# Varying a nanobody against an ABM domain-containing protein

The target is an ABM domain-containing protein from Streptosporangiaceae, possibly a single domain of it. All structures and outcomes here come from computational prediction, and none has been confirmed by experiment.

Target sequence: MLAVIRYSVPEAQTDQYTTQAREILDLFASQDGFVRGQVSRSVDEPNLWALVSEWEGAGFYRRALSSARMVMYPLMTLMINEPSGYEQVYAKG

Starting nanobody: QVQLQESGGGLVQPGGSLRLSCAASGFTFSSYDMSWVRQAPEKGLEWVSTIDSDRGLTYYKDSVKGRFTVSRDNAKNTLYLQMNSLKPEDAAQYYCARHRFDIGPGLKVSIDLRGQGTQVTVSS

A model of the two together, with the target as the first chain:
Amino acid sequence: MLAVIRYSVPEAQTDQYTTQAREILDLFASQDGFVRGQVSRSVDEPNLWALVSEWEGAGFYRRALSSARMVMYPLMTLMINEPSGYEQVYAKG
Amino acid sequence: QVQLQESGGGLVQPGGSLRLSCAASGFTFSSYDMSWVRQAPEKGLEWVSTIDSDRGLTYYKDSVKGRFTVSRDNAKNTLYLQMNSLKPEDAAQYYCARHRFDIGPGLKVSIDLRGQGTQVTVSS
């Protein structure tokens, strides 16, 4: 299961974003069912960032979100309001 | 009708204090986490502080810790921000925001309904 949370981050807030995004990912990494994750920036849109994580199932991701809500508040004004969870239909690798 | 109305802004000298209020109506106020956010000219919207709905835990942007205090009165459906030791960089339009994580379609932190905001100006 893949989670992608996208953020619109003004250049002046890049350091704040990267610091806080690492804290969120570190908390995710401590949760049951976490597989891997990354903090990434769009190669085409310099203000577009993604917090990506992979989970053993949607239930693990949903519980991790509940645990992380307070550490996610500092970035809520930058978050793009959209669905973040994707069911794995096919995988190679 | 769901409404948020901010008030209490004004002109203050550096080091001064202001108390902002946000009157809420049209929803179950006690069920929502509440935040203060601010916007200065030529800057993006910036998170300032959050108070949660179930335990009243408070969170602050680092630059305002020790100077600002967020609180809520659920009986009056009102959110407050006490601002002390104000600095020129605190000058902004301040908005209150309600939010919660929904259980349904994954992560959605919806910044539902901002009022008109209230202006804080800090000048000597």
């Amino acid at each position: 299961m893949l989670a992608v949370i996208r953020y619109s981050v003004p250049e002046a807030q890049t350091d704040q974003y990267t610091t806080q995004a690492r804290e969120i990912l570190d908390l995710f990494a401590s949760q049951d069912g976490f597989v891997r994750g990354q903090v990434s920036r769009s190669v085409d849109e310099p203000n577009l960032w993604a917090l990506v994580s992979e989970w053993e199932g949607a239930g693990f991701y949903r519980r991790a979100l509940s645990s992380a809500r307070m550490v996610m508040y500092p970035l809520m004004t930058l978050m793009i309001n959209e669905p973040s969870g994707y069911e794995q239909v096919y995988a190679k690798g | 009708q769901v409404q948020l109305q901010e008030s209490g802004g004004g002109l203050v000298q550096p080091g001064g204090s202001l108390r902002l209020s946000c009157a809420a109506s049209g929803f179950t106020f006690s069920s929502y986490d509440m935040s203060w956010v601010r916007q200065a000219p030529e800057k993006g919207l910036e998170w300032v502080s959050t108070i949660d709905s179930d335990r009243g835990l408070t969170y602050y942007k680092d630059s305002v810790k020790g100077r600002f205090t967020v609180s809520r009165d659920n009986a009056k459906n009102t959110l407050y921000l006490q601002m002390n030791s104000l600095k020129p960089e605190d000058a902004a339009q301040y908005y209150c925001a309600r939010h919660r994580f929904d259980i349904g379609p994954g992560l959605k932190v919806s910044i539902d309904l901002r009022g008109q905001g209230t202006q804080v100006t800090v000048s000597s």

Residues are numbered sequentially along each chain, without an antibody numbering scheme. The nanobody sits mainly on the target's helices. Its Asp33, Trp47, Thr50 and His99 surround target Tyr73, with Asp33 supplying a hydrogen bond. Framework Leu45 meets target Thr77, while Asp52 and Tyr59 of CDR2 rest on target Met70. CDR3 hydrogen-bonds through its backbone to target Arg62 and lays Leu107, Val109 and Ile111 across a hydrophobic surface that includes target Ile5, Leu65, Met76 and Met79.

Each variant is made from and compared with the baseline, the best design so far, which at first is the starting nanobody.

1. Tyrosine in place of Gly106 in CDR3 leaves predicted binding unchanged. Glycine has no steady partner, whereas the ring lies against target Asn81, Glu82 and Pro83. Covering more of this loop brings no net benefit, so the baseline stays.

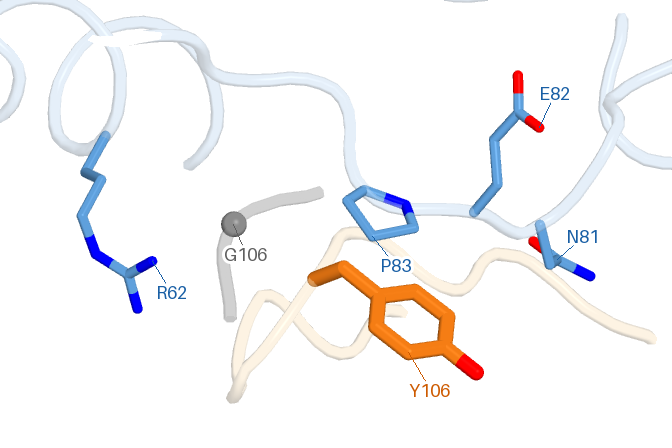
Tyrosine in place of Gly106 near target Arg62, Asn81, Glu82 and Pro83, with the old residue gray, the new one orange and the target's residues blue. Each close-up shows one of several predicted models, with close polar atoms joined by dashes; some don't hold up in repeat predictions, and the text doesn't count them.

2. With tyrosine in place of Asp33 in CDR1, predicted binding is about the same. The position trades its hydrogen bond and packing with target Tyr73 for similar contacts with target Arg69, apparently an even exchange. Aspartate stays.

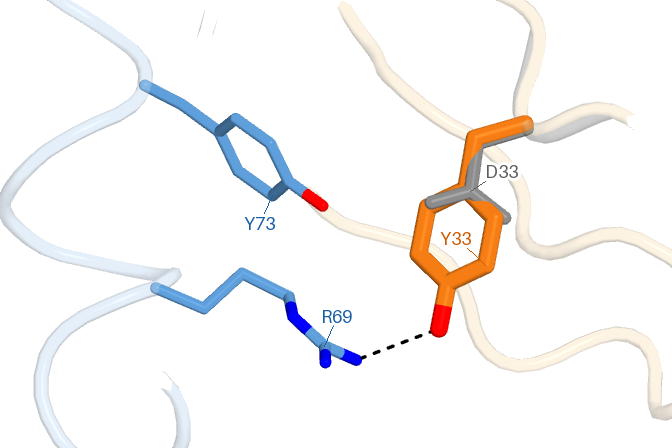
Tyrosine in place of Asp33 with target Arg69 and Tyr73, the old binder overlaid on the new pose.

3. Phenylalanine in place of Thr50 in CDR2 brings a large predicted loss. Threonine sits against target Tyr73, and the variant cannot be placed reliably on the target. There may be too little room here for an aromatic ring.

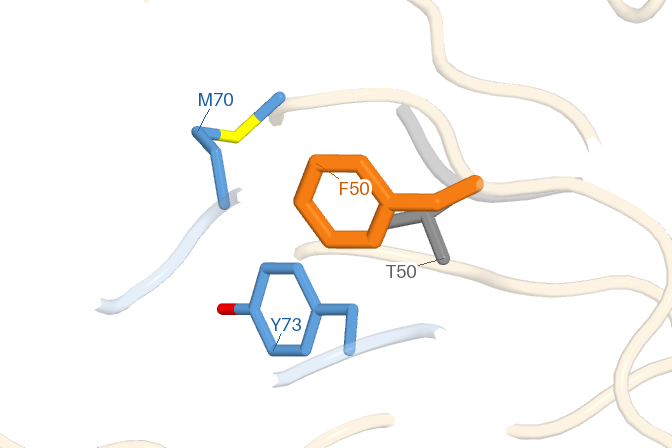
Phenylalanine in place of Thr50, with target Met70 and Tyr73.

4. Tyrosine in place of Gly106 and arginine in place of Lys108, both in CDR3, leave predicted binding unchanged. The tyrosine picks up target Glu82 and Pro83, while arginine gives up lysine's contact with target Pro83 and only grazes target Asn81. Neither is kept.

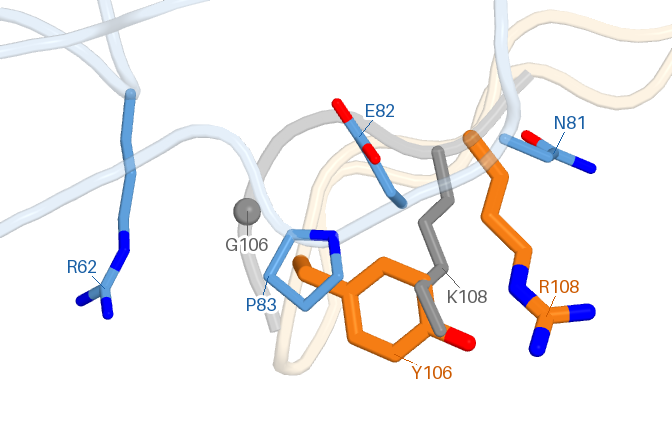
Tyrosine and arginine in place of Gly106 and Lys108, with target Arg62, Asn81, Glu82 and Pro83.

5. Isoleucine in place of both His99 and Val109 in CDR3 is neither favored nor disfavored by the calculation. Position 99 keeps target Met76 but loses Tyr73, and position 109 moves from target Met76 and Met79 to Arg69 and Met72. The packing is rearranged without evident advantage, and the baseline stands.

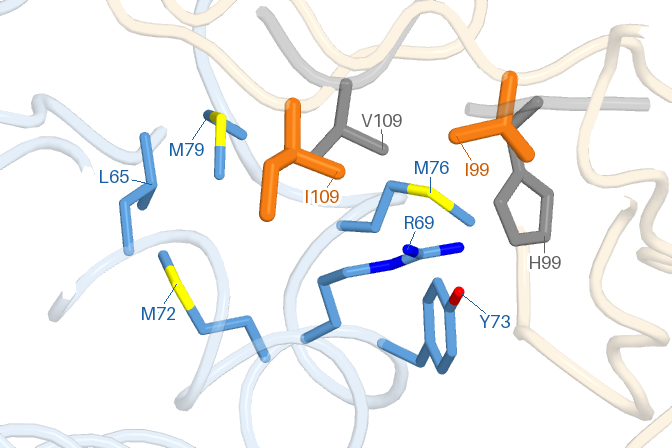
Isoleucines in place of His99 and Val109, with target Leu65, Arg69, Met72, Tyr73, Met76 and Met79.

6. Glutamate in place of Tyr59 in CDR2, with aspartate in place of Gly104 in CDR3, makes no clear difference to predicted binding. Glutamate still rests on target Met70. Position 104 exchanges a backbone hydrogen bond to target Arg62 for contact with target Pro83. The pair is set aside.

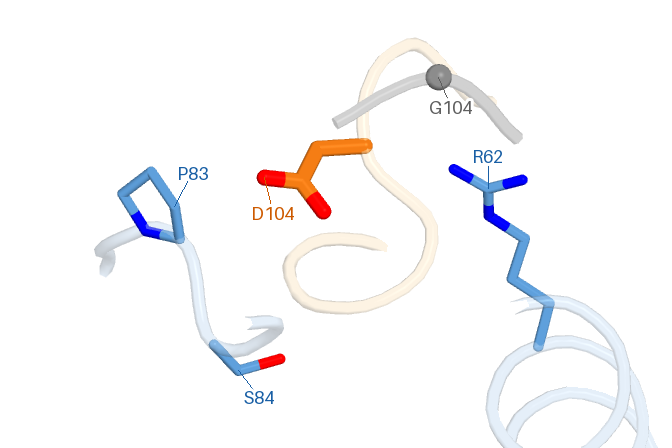
Aspartate in place of Gly104, with target Arg62, Pro83 and Ser84.

7. Tyrosine in place of Thr50 is predicted to impair binding. No dependable pose emerges to show what becomes of the contact with target Tyr73. As with phenylalanine, crowding is a plausible cause, and retaining a hydroxyl group is not enough.

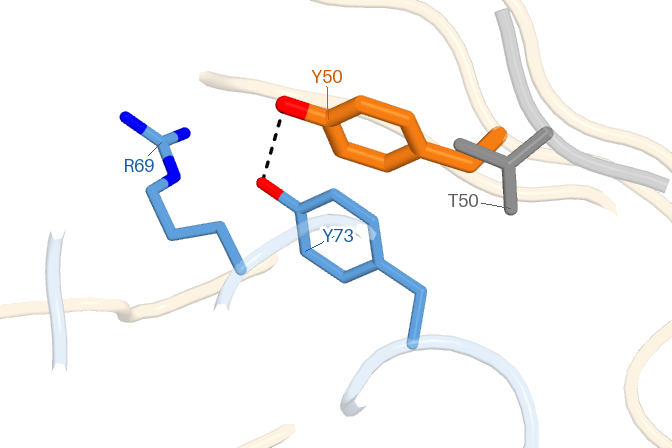
Tyrosine in place of Thr50, with target Arg69 and Tyr73.

8. Valine in place of His99 leaves predicted binding where it was. Valine holds target Met76 but loses Tyr73. Elsewhere, binder Asp52 gains a salt bridge to target Arg69 and binder Phe101 reaches target Leu65 and Ser66, while binder Val109 leaves target Met79. These changes may cancel, and histidine stays.

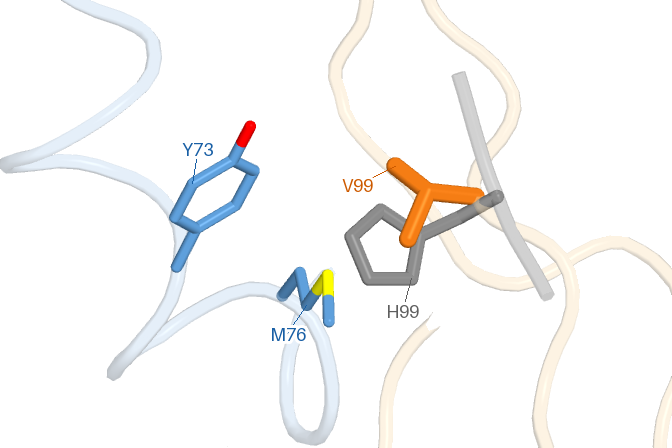
Valine in place of His99, with target Tyr73 and Met76.

9. Arginine in place of Ser35 in CDR1, with methionine in place of Leu107 in CDR3, is predicted to destabilize the complex greatly. In the baseline, serine brushes target Met76 and leucine covers target Ile5, Leu65 and Met79. The variant's pose is uncertain. A long, charged residue may fit poorly where serine sat, but either replacement could be responsible.

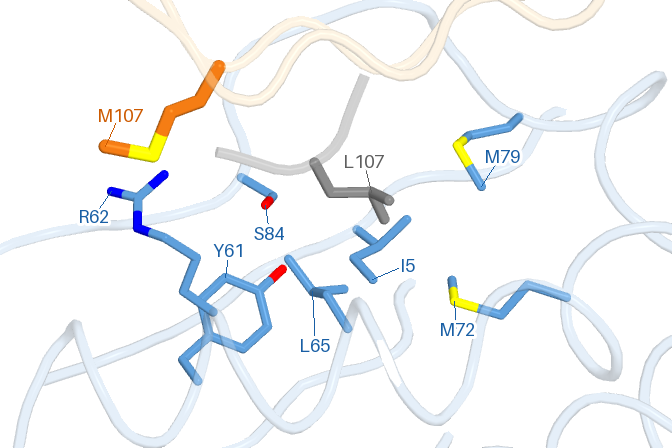
Methionine in place of Leu107 with target Ile5, Tyr61, Arg62, Leu65, Met72, Met79 and Ser84, the variant overlaid on the earlier pose.

10. Lysine in place of Arg100 and proline in place of Lys108, both in CDR3, bring a large predicted gain. Position 100 has no steady contact before or after. Whereas Lys108 lay against target Pro83, proline settles onto target Ile5, Leu65, Met79 and Ser84. The pose shifts: binder Leu107 leaves target Leu65, binder Val109 trades target Met79 for Met72 and Tyr73, and the backbone of binder Ile111 hydrogen-bonds to target Asn81. A rigid, nonpolar ring plausibly suits this hydrophobic patch, although proline is not tested alone. Both replacements enter the baseline.

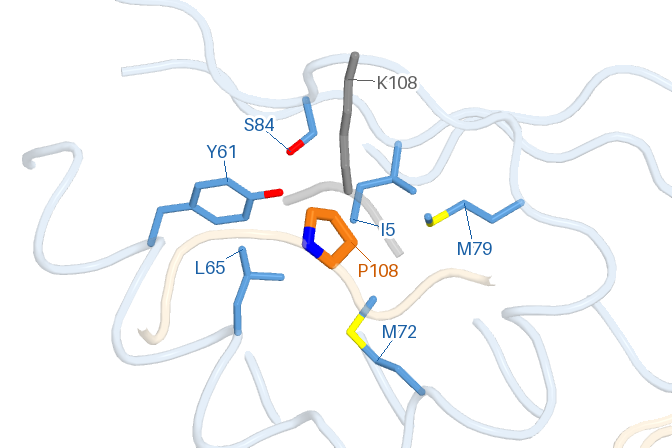
Proline in place of Lys108 with target Ile5, Tyr61, Leu65, Met72, Met79 and Ser84, the old binder overlaid on the new pose.

11. Valine in place of Thr50, with tryptophan in place of Pro105 in CDR3, is strongly disfavored by the calculation. Valine keeps target Tyr73 and adds Met70. Tryptophan spreads over target Met1, Ala58 and Arg62, where proline only skimmed Arg62. The pose shifts, however, parting binder Pro108 from target Met79 and breaking binder Ile111's hydrogen bond to target Asn81. The new contacts may come at the cost of more useful ones.

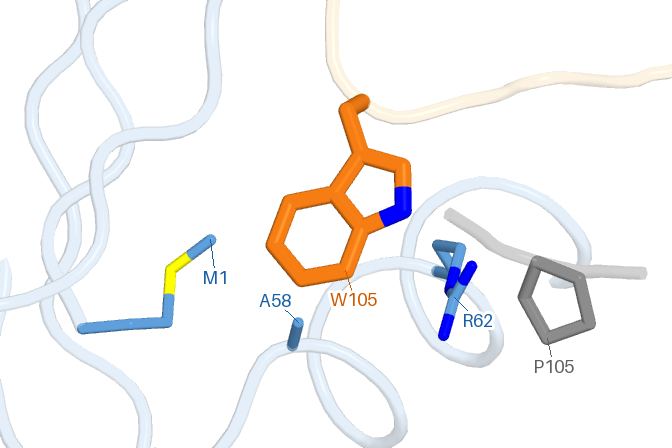
Tryptophan in place of Pro105 with target Met1, Ala58 and Arg62, the old binder overlaid on the new pose.

12. With valine in place of Pro105, predicted binding is improved. Both residues make only glancing contact with target Arg62, so the contacts do not explain the result. Val105 joins the baseline.

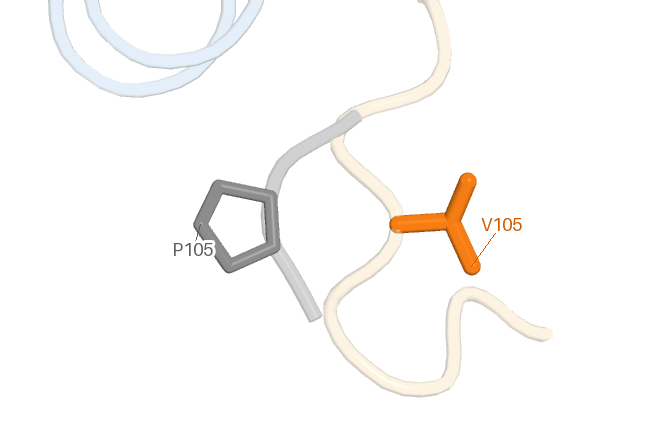
Valine in place of Pro105, the old binder overlaid on the new pose, with no target residue near enough to draw.

13. Glutamate in place of Val105 and methionine in place of Ile111, both in CDR3, reduce predicted binding. Position 105 still just grazes target Arg62. Methionine preserves the contacts with target Met76 and Asn81 and adds Thr77, while binder Trp47 loses target Met76. These modest changes point to no clear cause, and neither replacement is kept.

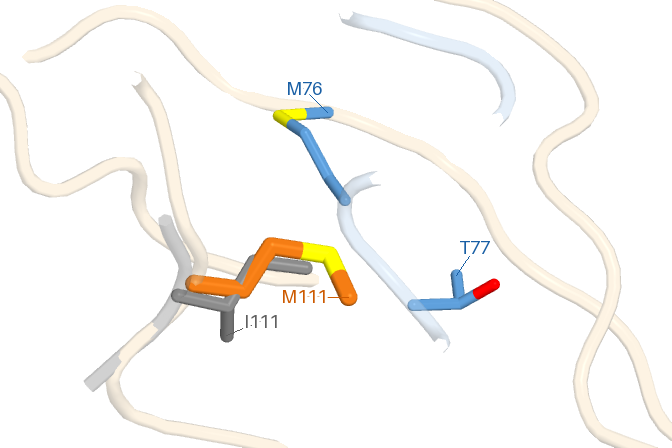
Methionine in place of Ile111, with target Met76 and Thr77.

14. Isoleucine in place of His99 and lysine in place of Pro108 produce a large predicted loss. Isoleucine again loses target Tyr73. Lysine abandons target Ile5, Leu65 and Met79 and scarcely reaches target Asn81, which loses its hydrogen bond to binder Ile111. Since Ile99 is tolerated in variant 5, removing proline is the likelier main cause.

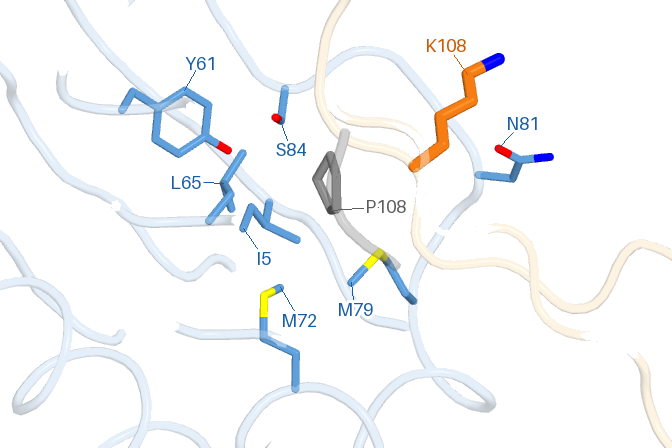
Lysine in place of Pro108, with target Ile5, Tyr61, Leu65, Met72, Met79, Asn81 and Ser84.

15. Tyrosine in place of Gly106 and lysine in place of Pro108 are predicted to impair binding severely. Position 106 makes only faint contacts either way, and lysine finds no steady partner. In the shifted pose, binder Val109 loses target Arg69 and Met76, and binder Ile111 loses its bond to target Asn81. Sharing this outcome with variant 14 strengthens the inference that proline anchors the loop.

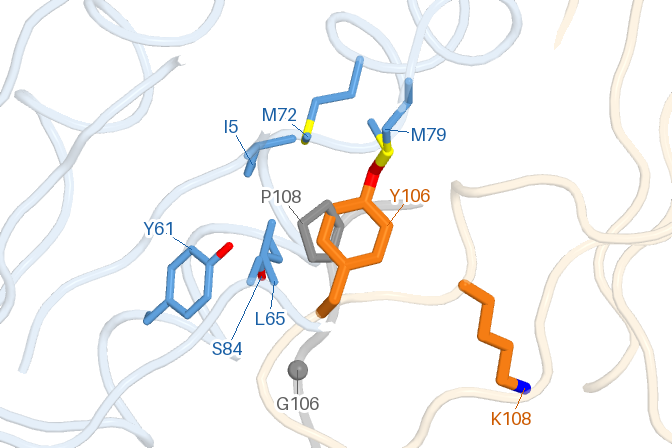
Tyrosine and lysine in place of Gly106 and Pro108 with target Ile5, Tyr61, Leu65, Met72, Met79 and Ser84, the old binder overlaid on the new pose.

16. Aspartate in place of Gly104 and glycine in place of Ser110, both in CDR3, are predicted to stabilize the complex. Position 104, which has no steady contact in the baseline, forms a backbone hydrogen bond to target Arg62. Gly110 gives up serine's hydrogen bond to target Asn81 and lightly touches target Met76, Met79 and Asn81. Meanwhile, the backbone of binder Gly106 bonds to target Ser84, and binder Phe101 regains target Arg69. The loop may seat itself better, though the two effects cannot be separated. Both replacements are carried forward.

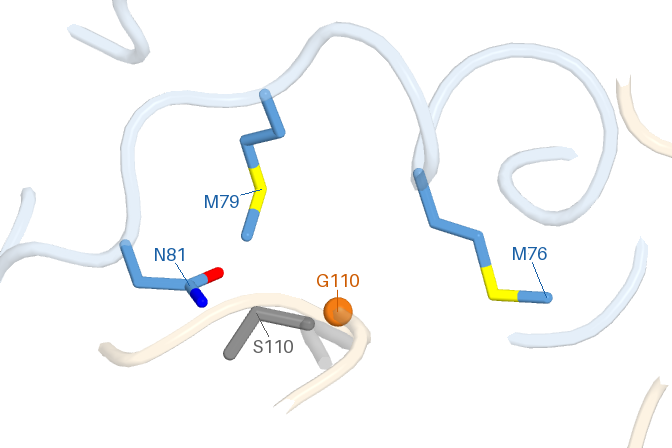
Glycine in place of Ser110, with target Met76, Met79 and Asn81.

17. Isoleucine in place of His99, with leucine in place of Ile103 in CDR3, is disfavored by the calculation. Position 99 once more loses target Tyr73. Leucine keeps target Ser66, adds Leu65 and swaps packing against target Arg62 for a backbone hydrogen bond. Losing the histidine is tolerated in variants 5 and 8, so the cost may lie with leucine or with the altered loop setting. The baseline stands.

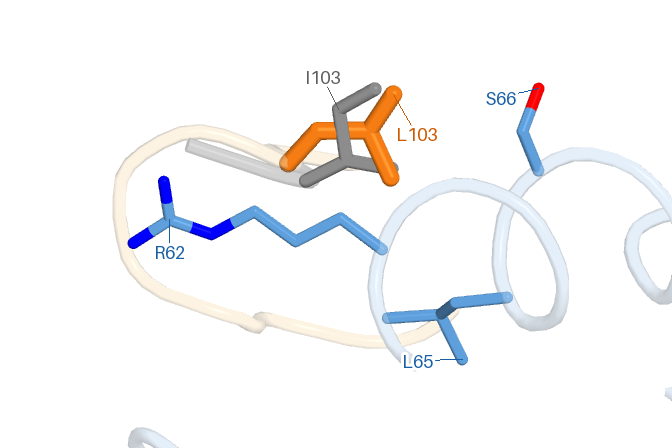
Leucine in place of Ile103, with target Arg62, Leu65 and Ser66.

The best design overall is variant 16, which carries Lys100, Asp104, Val105, Pro108 and Gly110, all in CDR3. Its predicted binding is greatly improved over the start, and its interface is modelled with confidence.

Final nanobody: QVQLQESGGGLVQPGGSLRLSCAASGFTFSSYDMSWVRQAPEKGLEWVSTIDSDRGLTYYKDSVKGRFTVSRDNAKNTLYLQMNSLKPEDAAQYYCARHKFDIDVGLPVGIDLRGQGTQVTVSS

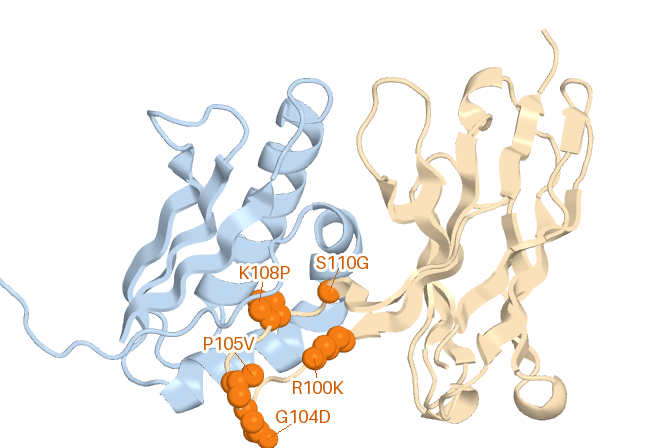
The final complex, with the target pale blue, the binder pale orange and the side chains that differ from the start as orange spheres.

Against this target, the predictions favor compact, nonpolar CDR3 side chains on the hydrophobic surface. Binder Pro108 covers target Ile5, Leu65, Met72 and Met79, binder Val109 meets target Arg69, Met72 and Tyr73, and binder Ile111 rests on target Met76 and Thr77. Backbone hydrogen bonds from binder positions 104, 106 and 111 reach target Arg62, Ser84 and Asn81, respectively. Valine is favored over proline at binder position 105, and Asp104 and Gly110 are favored as a pair. Target Tyr73 stays enclosed by binder Trp47, Tyr59, His99 and the small Thr50, while binder Asp33 pairs with the positive charge of target Arg69 and framework Val37 and Leu45 hold target Thr77.

The predictions disfavor aromatic rings at binder position 50 and variants that return Pro108 to lysine. Arg35, Trp105 and Glu105 in the binder also call for caution, though each appears only alongside another replacement. Added contact alone, as with binder Tyr106, does not ensure a predicted gain.